The starting design was a 115-residue nanobody (VHH), modelled against a putative PIN family toxin from a toxin-antitoxin system of Kroppenstedtia eburnea. It met the target with all three CDRs and part of its framework.

Starting design: QVQLQESGGGLVQPGGSLRLSCAASGSISDIIKMGWYRQPPGKQREWVATITRKGRTFYADSVKGRFAISRDNAKNTVYLQMNDLKPEDTAVYYCNAVAEDYPSWGQGTQVTVSS

Target: MSENQFRVLVDTSALISAMLFRGESRKFLETILEKHRLVLSTFIISETSRVVAKKFPDQLGFWDRQLSQMSFELVYTPEDFSQLDLPQIRDENDLPILASAVISQPDLIVTGDKDFKSPEIQEYFAIYTPGEFLRFFESEE

Predicted structure:
Amino acid sequence: MSENQFRVLVDTSALISAMLFRGESRKFLETILEKHRLVLSTFIISETSRVVAKKFPDQLGFWDRQLSQMSFELVYTPEDFSQLDLPQIRDENDLPILASAVISQPDLIVTGDKDFKSPEIQEYFAIYTPGEFLRFFESEE
Amino acid sequence: QVQLQESGGGLVQPGGSLRLSCAASGSISDIIKMGWYRQPPGKQREWVATITRKGRTFYADSVKGRFAISRDNAKNTVYLQMNDLKPEDTAVYYCNAVAEDYPSWGQGTQVTVSS
Repeated sequence: MSENQFRVLVDTSALISAMLFRGESRKFLETILEKHRLVLSTFIISETSRVVAKKFPDQLGFWDRQLSQMSFELVYTPEDFSQLDLPQIRDENDLPILASAVISQPDLIVTGDKDFKSPEIQEYFAIYTPGEFLRFFESEE
Repeated sequence: QVQLQESGGGLVQPGGSLRLSCAASGSISDIIKMGWYRQPPGKQREWVATITRKGRTFYADSVKGRFAISRDNAKNTVYLQMNDLKPEDTAVYYCNAVAEDYPSWGQGTQVTVSS
């Protein structure tokens, strides 16, 4: 394991894009798996699987195999967020992702969702797009 | 860039207390949060505690009620007060700082809880 290993939480859309498509989307996930620690929550796993089953059903078998073969830290998303000190977010559907991050305190969050770039959320977390992650955290020669 | 230096590790008996320190220098104005991780023997590094710029604190379930993280802004130093220590707390403790562009790690300090 690398001495500078970081814990990186990846949101639902970024994970789906990385696992099902080629290019830079895939490259950021490979960097995390190779040199860092992928963090996924039970919400992220269930939501990504639900979306794949609905929108990409012919890839569900591939998805299940890839997910079962990946090494990651699993965080259990609480059912009740009422006692958590959560930052405000415009889309309430993102609350389970925020809750997962608050209880696990990843070093980084990788997401393409602009709602996470608000000042309120950036007080809690360093937020990177997949492209930004690659720019700052690529392997050194 | 942010540089981090841990200190305060050592050998302590079960039930004892120890206070770790992490002094930050360099580009410290960019820091969003600081915290502590630990790596027990033969295990992967695990998160322990975090303190944000505004002083909000978060803890892993395994240390809640026993550990307290705090910050002295005048010294740019974060502390981890560890009480009621158990053999399971034995680890190398690493300080970490998260900034907008680049997180940083310290070199670690050994904590050993043994009779």

Every structure and binding effect described here was predicted by a model, and none was measured. Residues are numbered sequentially along each chain, without an antibody numbering scheme.

Much of the interface gathered around the target loop Q105-P106-D107. Binder K33, Y37 and N96 hydrogen bonded to it, while W47, T50, F58 and V98 rested against it. Elsewhere, binder R56 formed a salt bridge with target D85, and binder I32 lay against target E123 and Y124. Binder P103 and W105 both met target F6.

## Round 1: D101E

The edit D101E, in CDR3, left predicted binding essentially unchanged. The aspartate had used its backbone to hydrogen bond to target Y128, whereas the glutamate only brushed target Y128 and F136. A longer side chain of the same charge seemed to be tolerated, but the starting design remained the parent, the design on which the next edit was made.

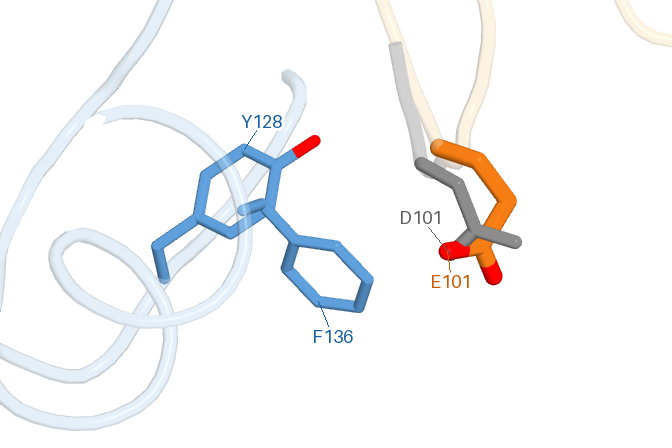
Close-up of D101E, with the old side chain in gray, the new one in orange, and target Y128 and F136 in blue. Only one of the repeated predictions is pictured each time, with dashes for its possible hydrogen bonds; the discussion ignores those that don't recur across predictions.

## Round 2: K54E and Y102N

Combining K54E in CDR2 with Y102N in CDR3 was computed to be unfavorable. Binder K54 had grazed target E123, and binder Y102 had grazed target Y128; the variant could not be placed reliably. Bringing a negative charge near target E123 may have caused repulsion, but neither edit was tested alone. Both were discarded.

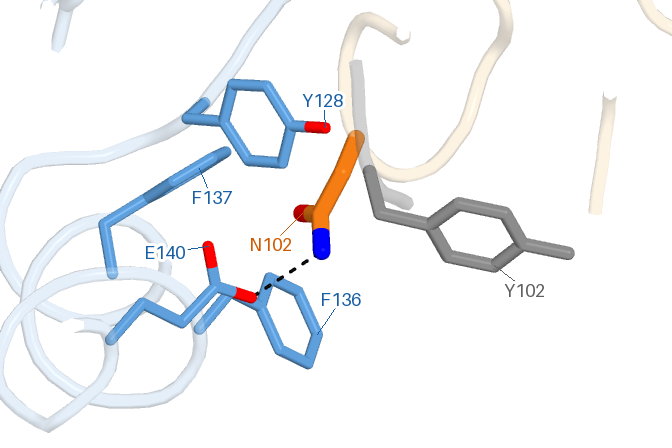
Y102N shown with target Y128, F136, F137 and E140.

## Round 3: F58N

With F58N alone, in CDR2, predicted binding was reduced. The phenylalanine had lain against target V102 and Q105, and without it the model found no dependable binding position. A small polar amide probably could not cover that surface as a broad ring did. The parent kept F58.

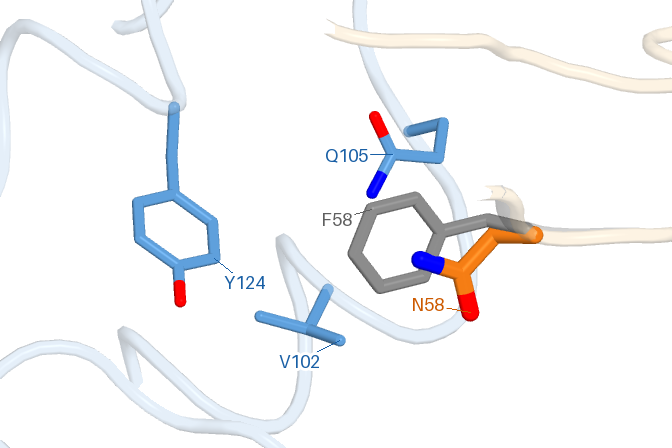
F58N laid onto the parent's pose, with target V102, Q105 and Y124.

## Round 4: R56K and P103L

R56K in CDR2 and P103L in CDR3 together improved predicted binding. The lysine preserved the salt bridge to target D85 and added packing and a hydrogen bond with target Y124. The leucine stayed on target F6 but exchanged the proline's contacts with target L108 and F137 for one with D107.

Binder R45 also gained a hydrogen bond to the backbone of target Q5, while binder D101 lost its bond to target Y128. Either edit could have supplied the benefit, and both entered the new parent.

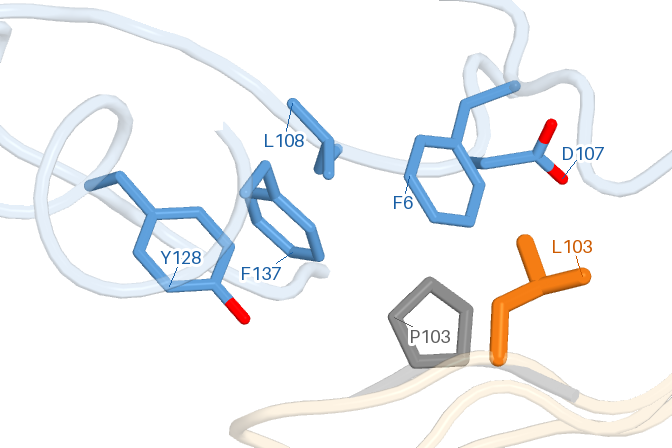
P103L shown with target F6, D107, L108, Y128 and F137.

## Round 5: K33V and L103F

Predicted binding was greatly reduced by K33V in CDR1 together with L103F in CDR3. Binder K33 had hydrogen bonded to target Q105 and the backbones of P106 and Y124, which a valine side chain cannot do. Phenylalanine may also have fitted poorly where leucine met target F6 and D107. The variant's placement was too uncertain to distinguish these explanations, and it was dropped.

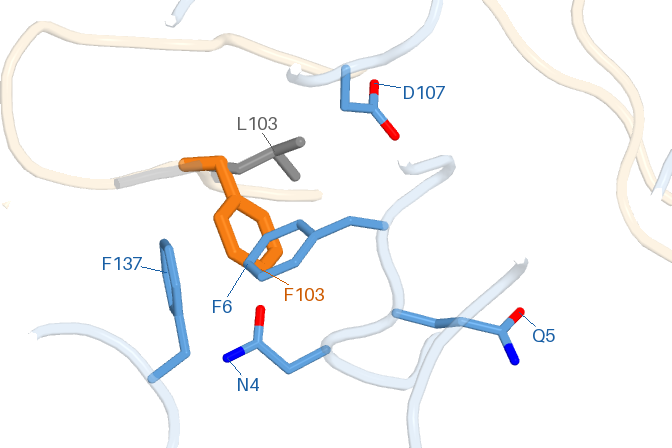
L103F laid onto the parent's pose, with target N4, Q5, F6, D107 and F137.

## Round 6: F58D and Y102F

The pair F58D and Y102F was computed to be strongly unfavorable. No reliable complex emerged. In the parent, F58 covered target V102, Q105 and Y124, while binder Y102 only skimmed target Y128. Replacing a well-packed ring with a charge seemed a likelier cause than removing a peripheral hydroxyl, though the two were not separated. Neither edit was kept.

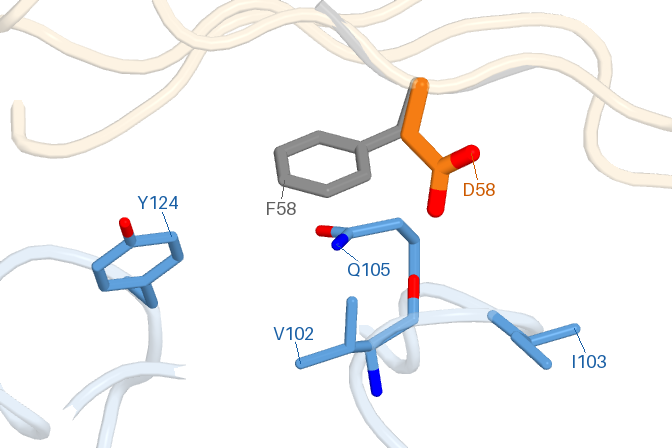
F58D overlaid on the parent's pose, with target V102, I103, Q105 and Y124.

## Round 7: F58N and D101E

When F58N was paired with D101E, predicted binding was sharply reduced. The ring that had met target V102, Q105 and Y124 was gone, and the binder had no well-defined position. Binder D101 had made only glancing contact with target Y128. The earlier single edits pointed to F58N as the probable cause, and the parent stood.

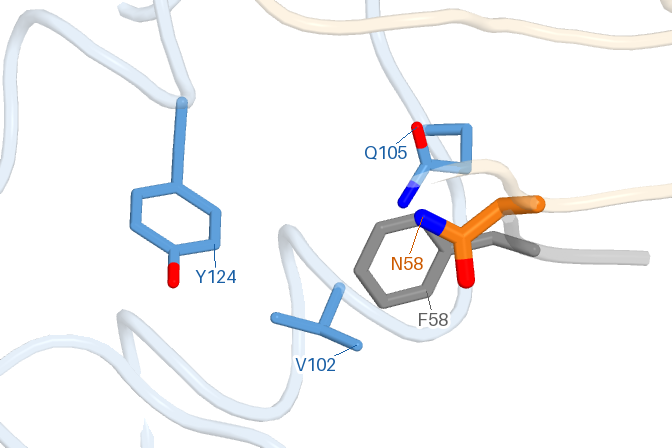
F58N shown with target V102, Q105 and Y124.

## Round 8: I32L and T50R

I32L in CDR1 with T50R in CDR2 was computed to be unfavorable. The threonine had simply rested against target Q105; the arginine added hydrogen bonds there and a salt bridge to target D107, but came close to the positive charge of target R7. The leucine gave up the isoleucine's packing against target E123 and Y124, and binder K33 and R45 lost hydrogen bonds to target Q105 and Q5, respectively.

Repulsion and lost contacts may have outweighed the new polar bonds. The pair was set aside.

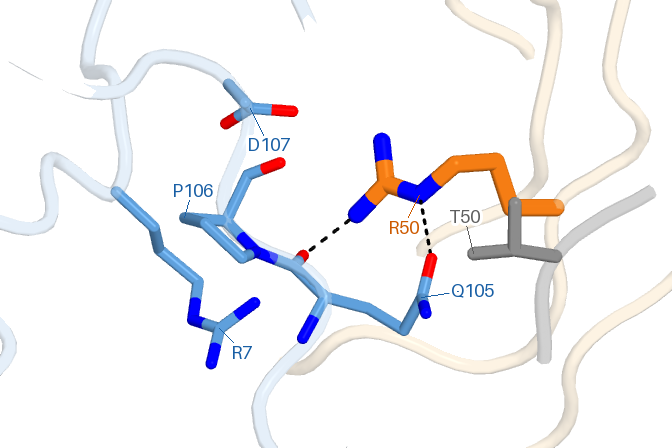
T50R shown with target R7, Q105, P106 and D107.

## Round 9: K56T and F58N

Two CDR2 edits, K56T and F58N, greatly reduced predicted binding. Uncharged threonine could not reproduce the lysine's salt bridge to target D85, and asparagine lacked the ring that had covered target V102 and Q105. Both old side chains had also met target Y124, so that patch probably lost support twice over. The variant could not be positioned with confidence and was not kept.

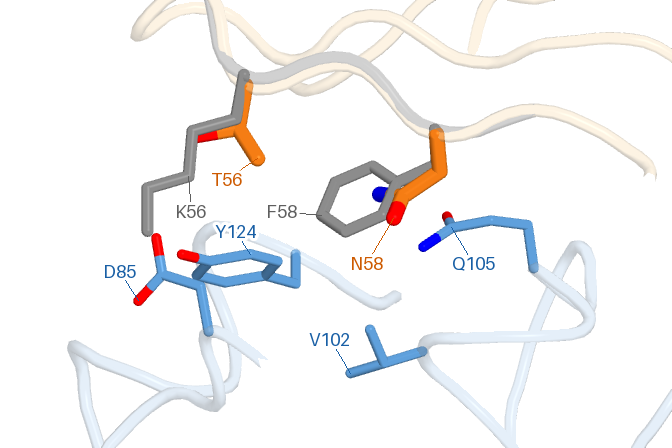
K56T and F58N laid onto the parent's pose, with target D85, V102, Q105 and Y124.

## Round 10: K33R and F58N

K33R combined with F58N was computed to be strongly unfavorable. The binding geometry was again uncertain. Arginine retained the charge but may not have matched the lysine's hydrogen bonds to target Q105, P106 and Y124. Because F58N had already been unfavorable alone, the result said little about arginine itself. The parent was retained.

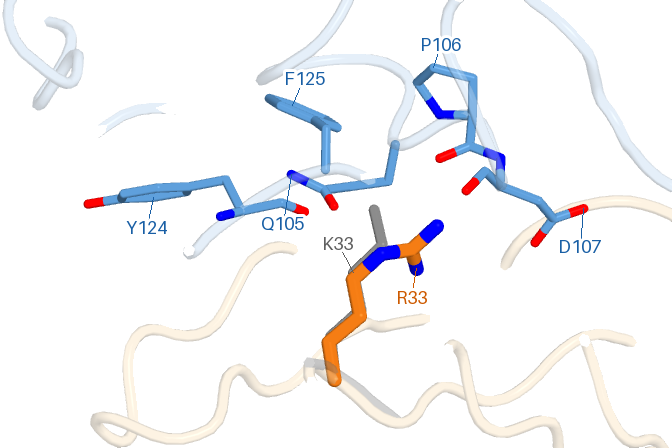
K33R overlaid on the parent's pose, with target Q105, P106, D107, Y124 and F125.

## Round 11: I31F

With the single CDR1 edit I31F, predicted binding was greatly improved. Neither side chain made a persistent contact with the target, and the neighboring binder I32 even lost its packing against target E123 and Y124. The contacts therefore did not explain the gain; a change in how CDR1 sat was only a possibility. The variant became the parent.

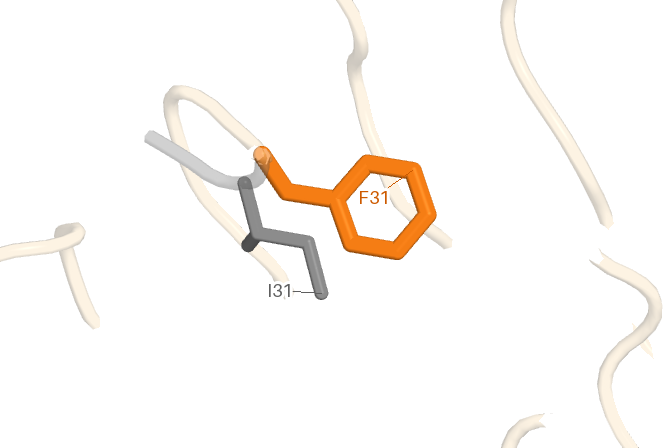
Close-up of I31F, with no target residue near enough to be drawn.

## Round 12: E100P and D101E

The adjacent CDR3 edits E100P and D101E were computed to be favorable. Their contacts stayed the same: position 100 hydrogen bonded through its backbone to target Y128, and position 101 lay against target F136. Binder W105 gained contact with target N4. A subtle shift in loop shape may have helped, but the gain could not be assigned to either edit. Both were carried forward.

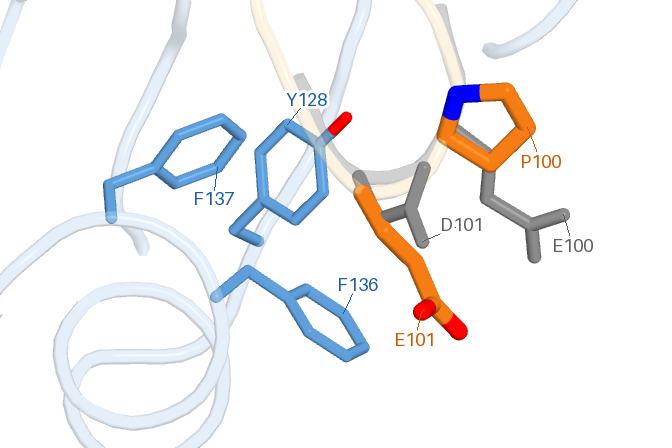
E100P and D101E shown with target Y128, F136 and F137.

## Round 13: N96Y

N96Y, at the base of CDR3, greatly reduced predicted binding. The asparagine had hydrogen bonded to target D107, with which the tyrosine made only faint contact. Binder T50 and L103 lost their packing against target Q105 and D107, respectively, although new contacts formed with target L108 and F6. The bulky ring probably disturbed the fit around the central target loop, and the parent kept N96.

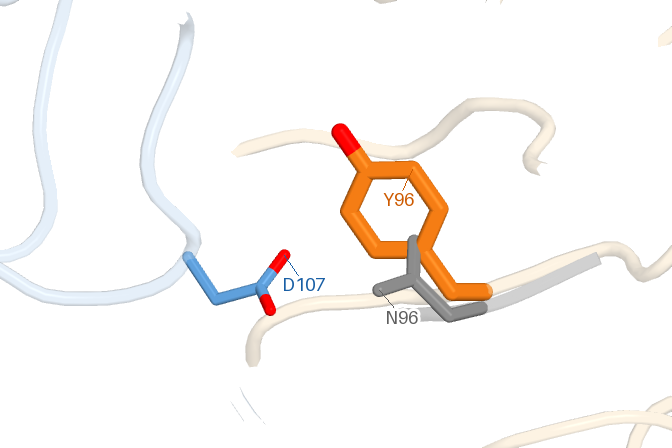
N96Y shown with target D107.

## Round 14: F58Y and Y102A

Predicted binding was about the same after F58Y and Y102A. Tyrosine at 58 still covered target V102 and Q105, though no longer Y124, which suggested that the ring was the useful feature. Position 102 remained at the margin, near target F137. Elsewhere, gains and losses were mixed: binder V98 gained packing against target D107 and L108, for example, while binder Y37 lost its hydrogen bond to target R7. Neither edit was adopted.

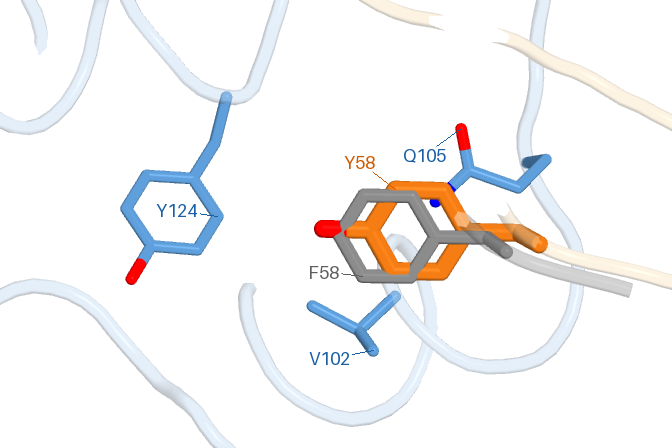
F58Y shown with target V102, Q105 and Y124.

## Round 15: K33R and E101G

K33R together with E101G reduced predicted binding. The lysine had bonded to the backbone of target P106 and lain against D107; the arginine instead engaged target Q105, Y124 and F125. The glycine traded the glutamate's packing against target F136 for a backbone hydrogen bond to Y128. Among other shifts, binder Y37 lost its bond to target R7, and binder T50 its packing against target Q105.

Either a poorer fit at the central loop or a more flexible CDR3 could have been responsible. The parent stayed as it was.

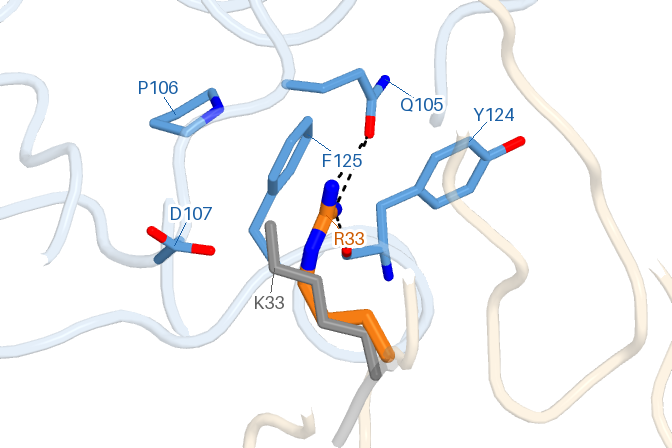
K33R shown with target Q105, P106, D107, Y124 and F125.

## Round 16: P100T

P100T was computed to be roughly neutral. Threonine made a backbone hydrogen bond to target Y128, just as proline had. A contact made by the main chain can survive a change of side chain, and proline's rigidity appeared dispensable here. The parent kept P100.

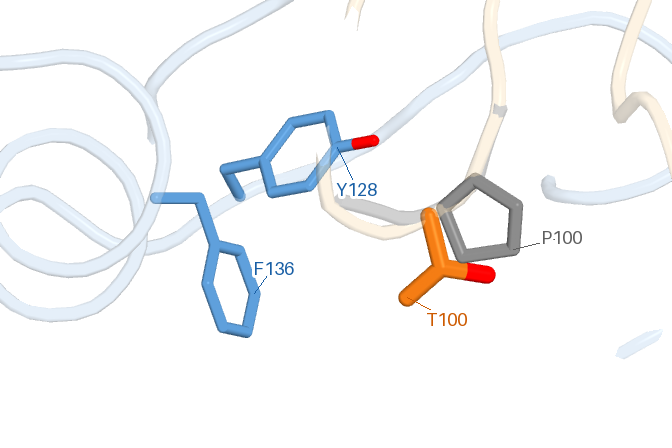
P100T shown with target Y128 and F136.

## Round 17: K56M and P100E

K56M and P100E left predicted binding essentially unchanged. Methionine gave up the salt bridge to target D85 but stayed against Y124 and also met E123, so packing may have compensated for the lost charge pair. Glutamate at 100 preserved the backbone bond to target Y128. The parent was not replaced.

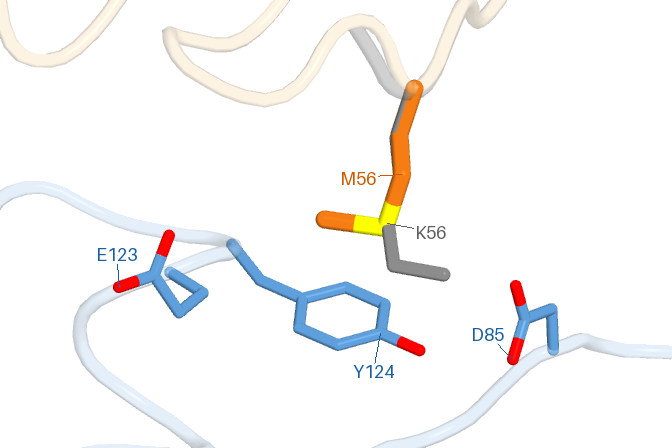
K56M shown with target D85, E123 and Y124.

## The final design

The best design was the parent established in round 12, carrying I31F, R56K, E100P, D101E and P103L. Its predicted binding was greatly improved over the start, and its interface was modelled with confidence.

Final design: QVQLQESGGGLVQPGGSLRLSCAASGSISDFIKMGWYRQPPGKQREWVATITRKGKTFYADSVKGRFAISRDNAKNTVYLQMNDLKPEDTAVYYCNAVAPEYLSWGQGTQVTVSS

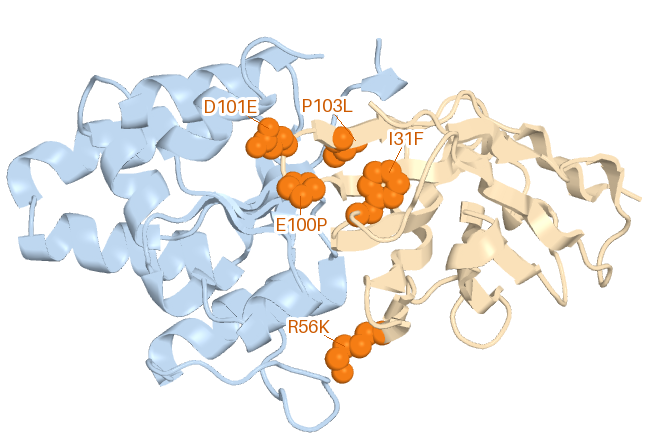
The whole final complex, with the target in pale blue, the binder in pale orange, and side chains that differ from the start as orange spheres.

## What the predictions favored

The predictions favored a close polar fit around target Q105 to D107. Binder K33 bonded to the loop's backbone, Y37 and the compact N96 bonded to target D107, and binder W47 and T50 lay against target Q105. Beside this loop, an aromatic ring at binder position 58, phenylalanine or apparently tyrosine, suited target V102 and Q105.

Around that core, the favored design placed a long side chain at 56 against target Y124, lysine at 54 by target E123, glutamate at 101 against target F136, and leucine at 103 on target F6. Position 100 worked through its backbone and accepted several residues. Phenylalanine at 31 was strongly favored despite having no steady target contact.

The clearest things to avoid were a small polar residue at 58 and a bulky ring at 96. Replacing K33, placing arginine at 50 near target R7, and placing glutamate at 54 near target E123 also looked unfavorable, though each was seen only alongside another edit.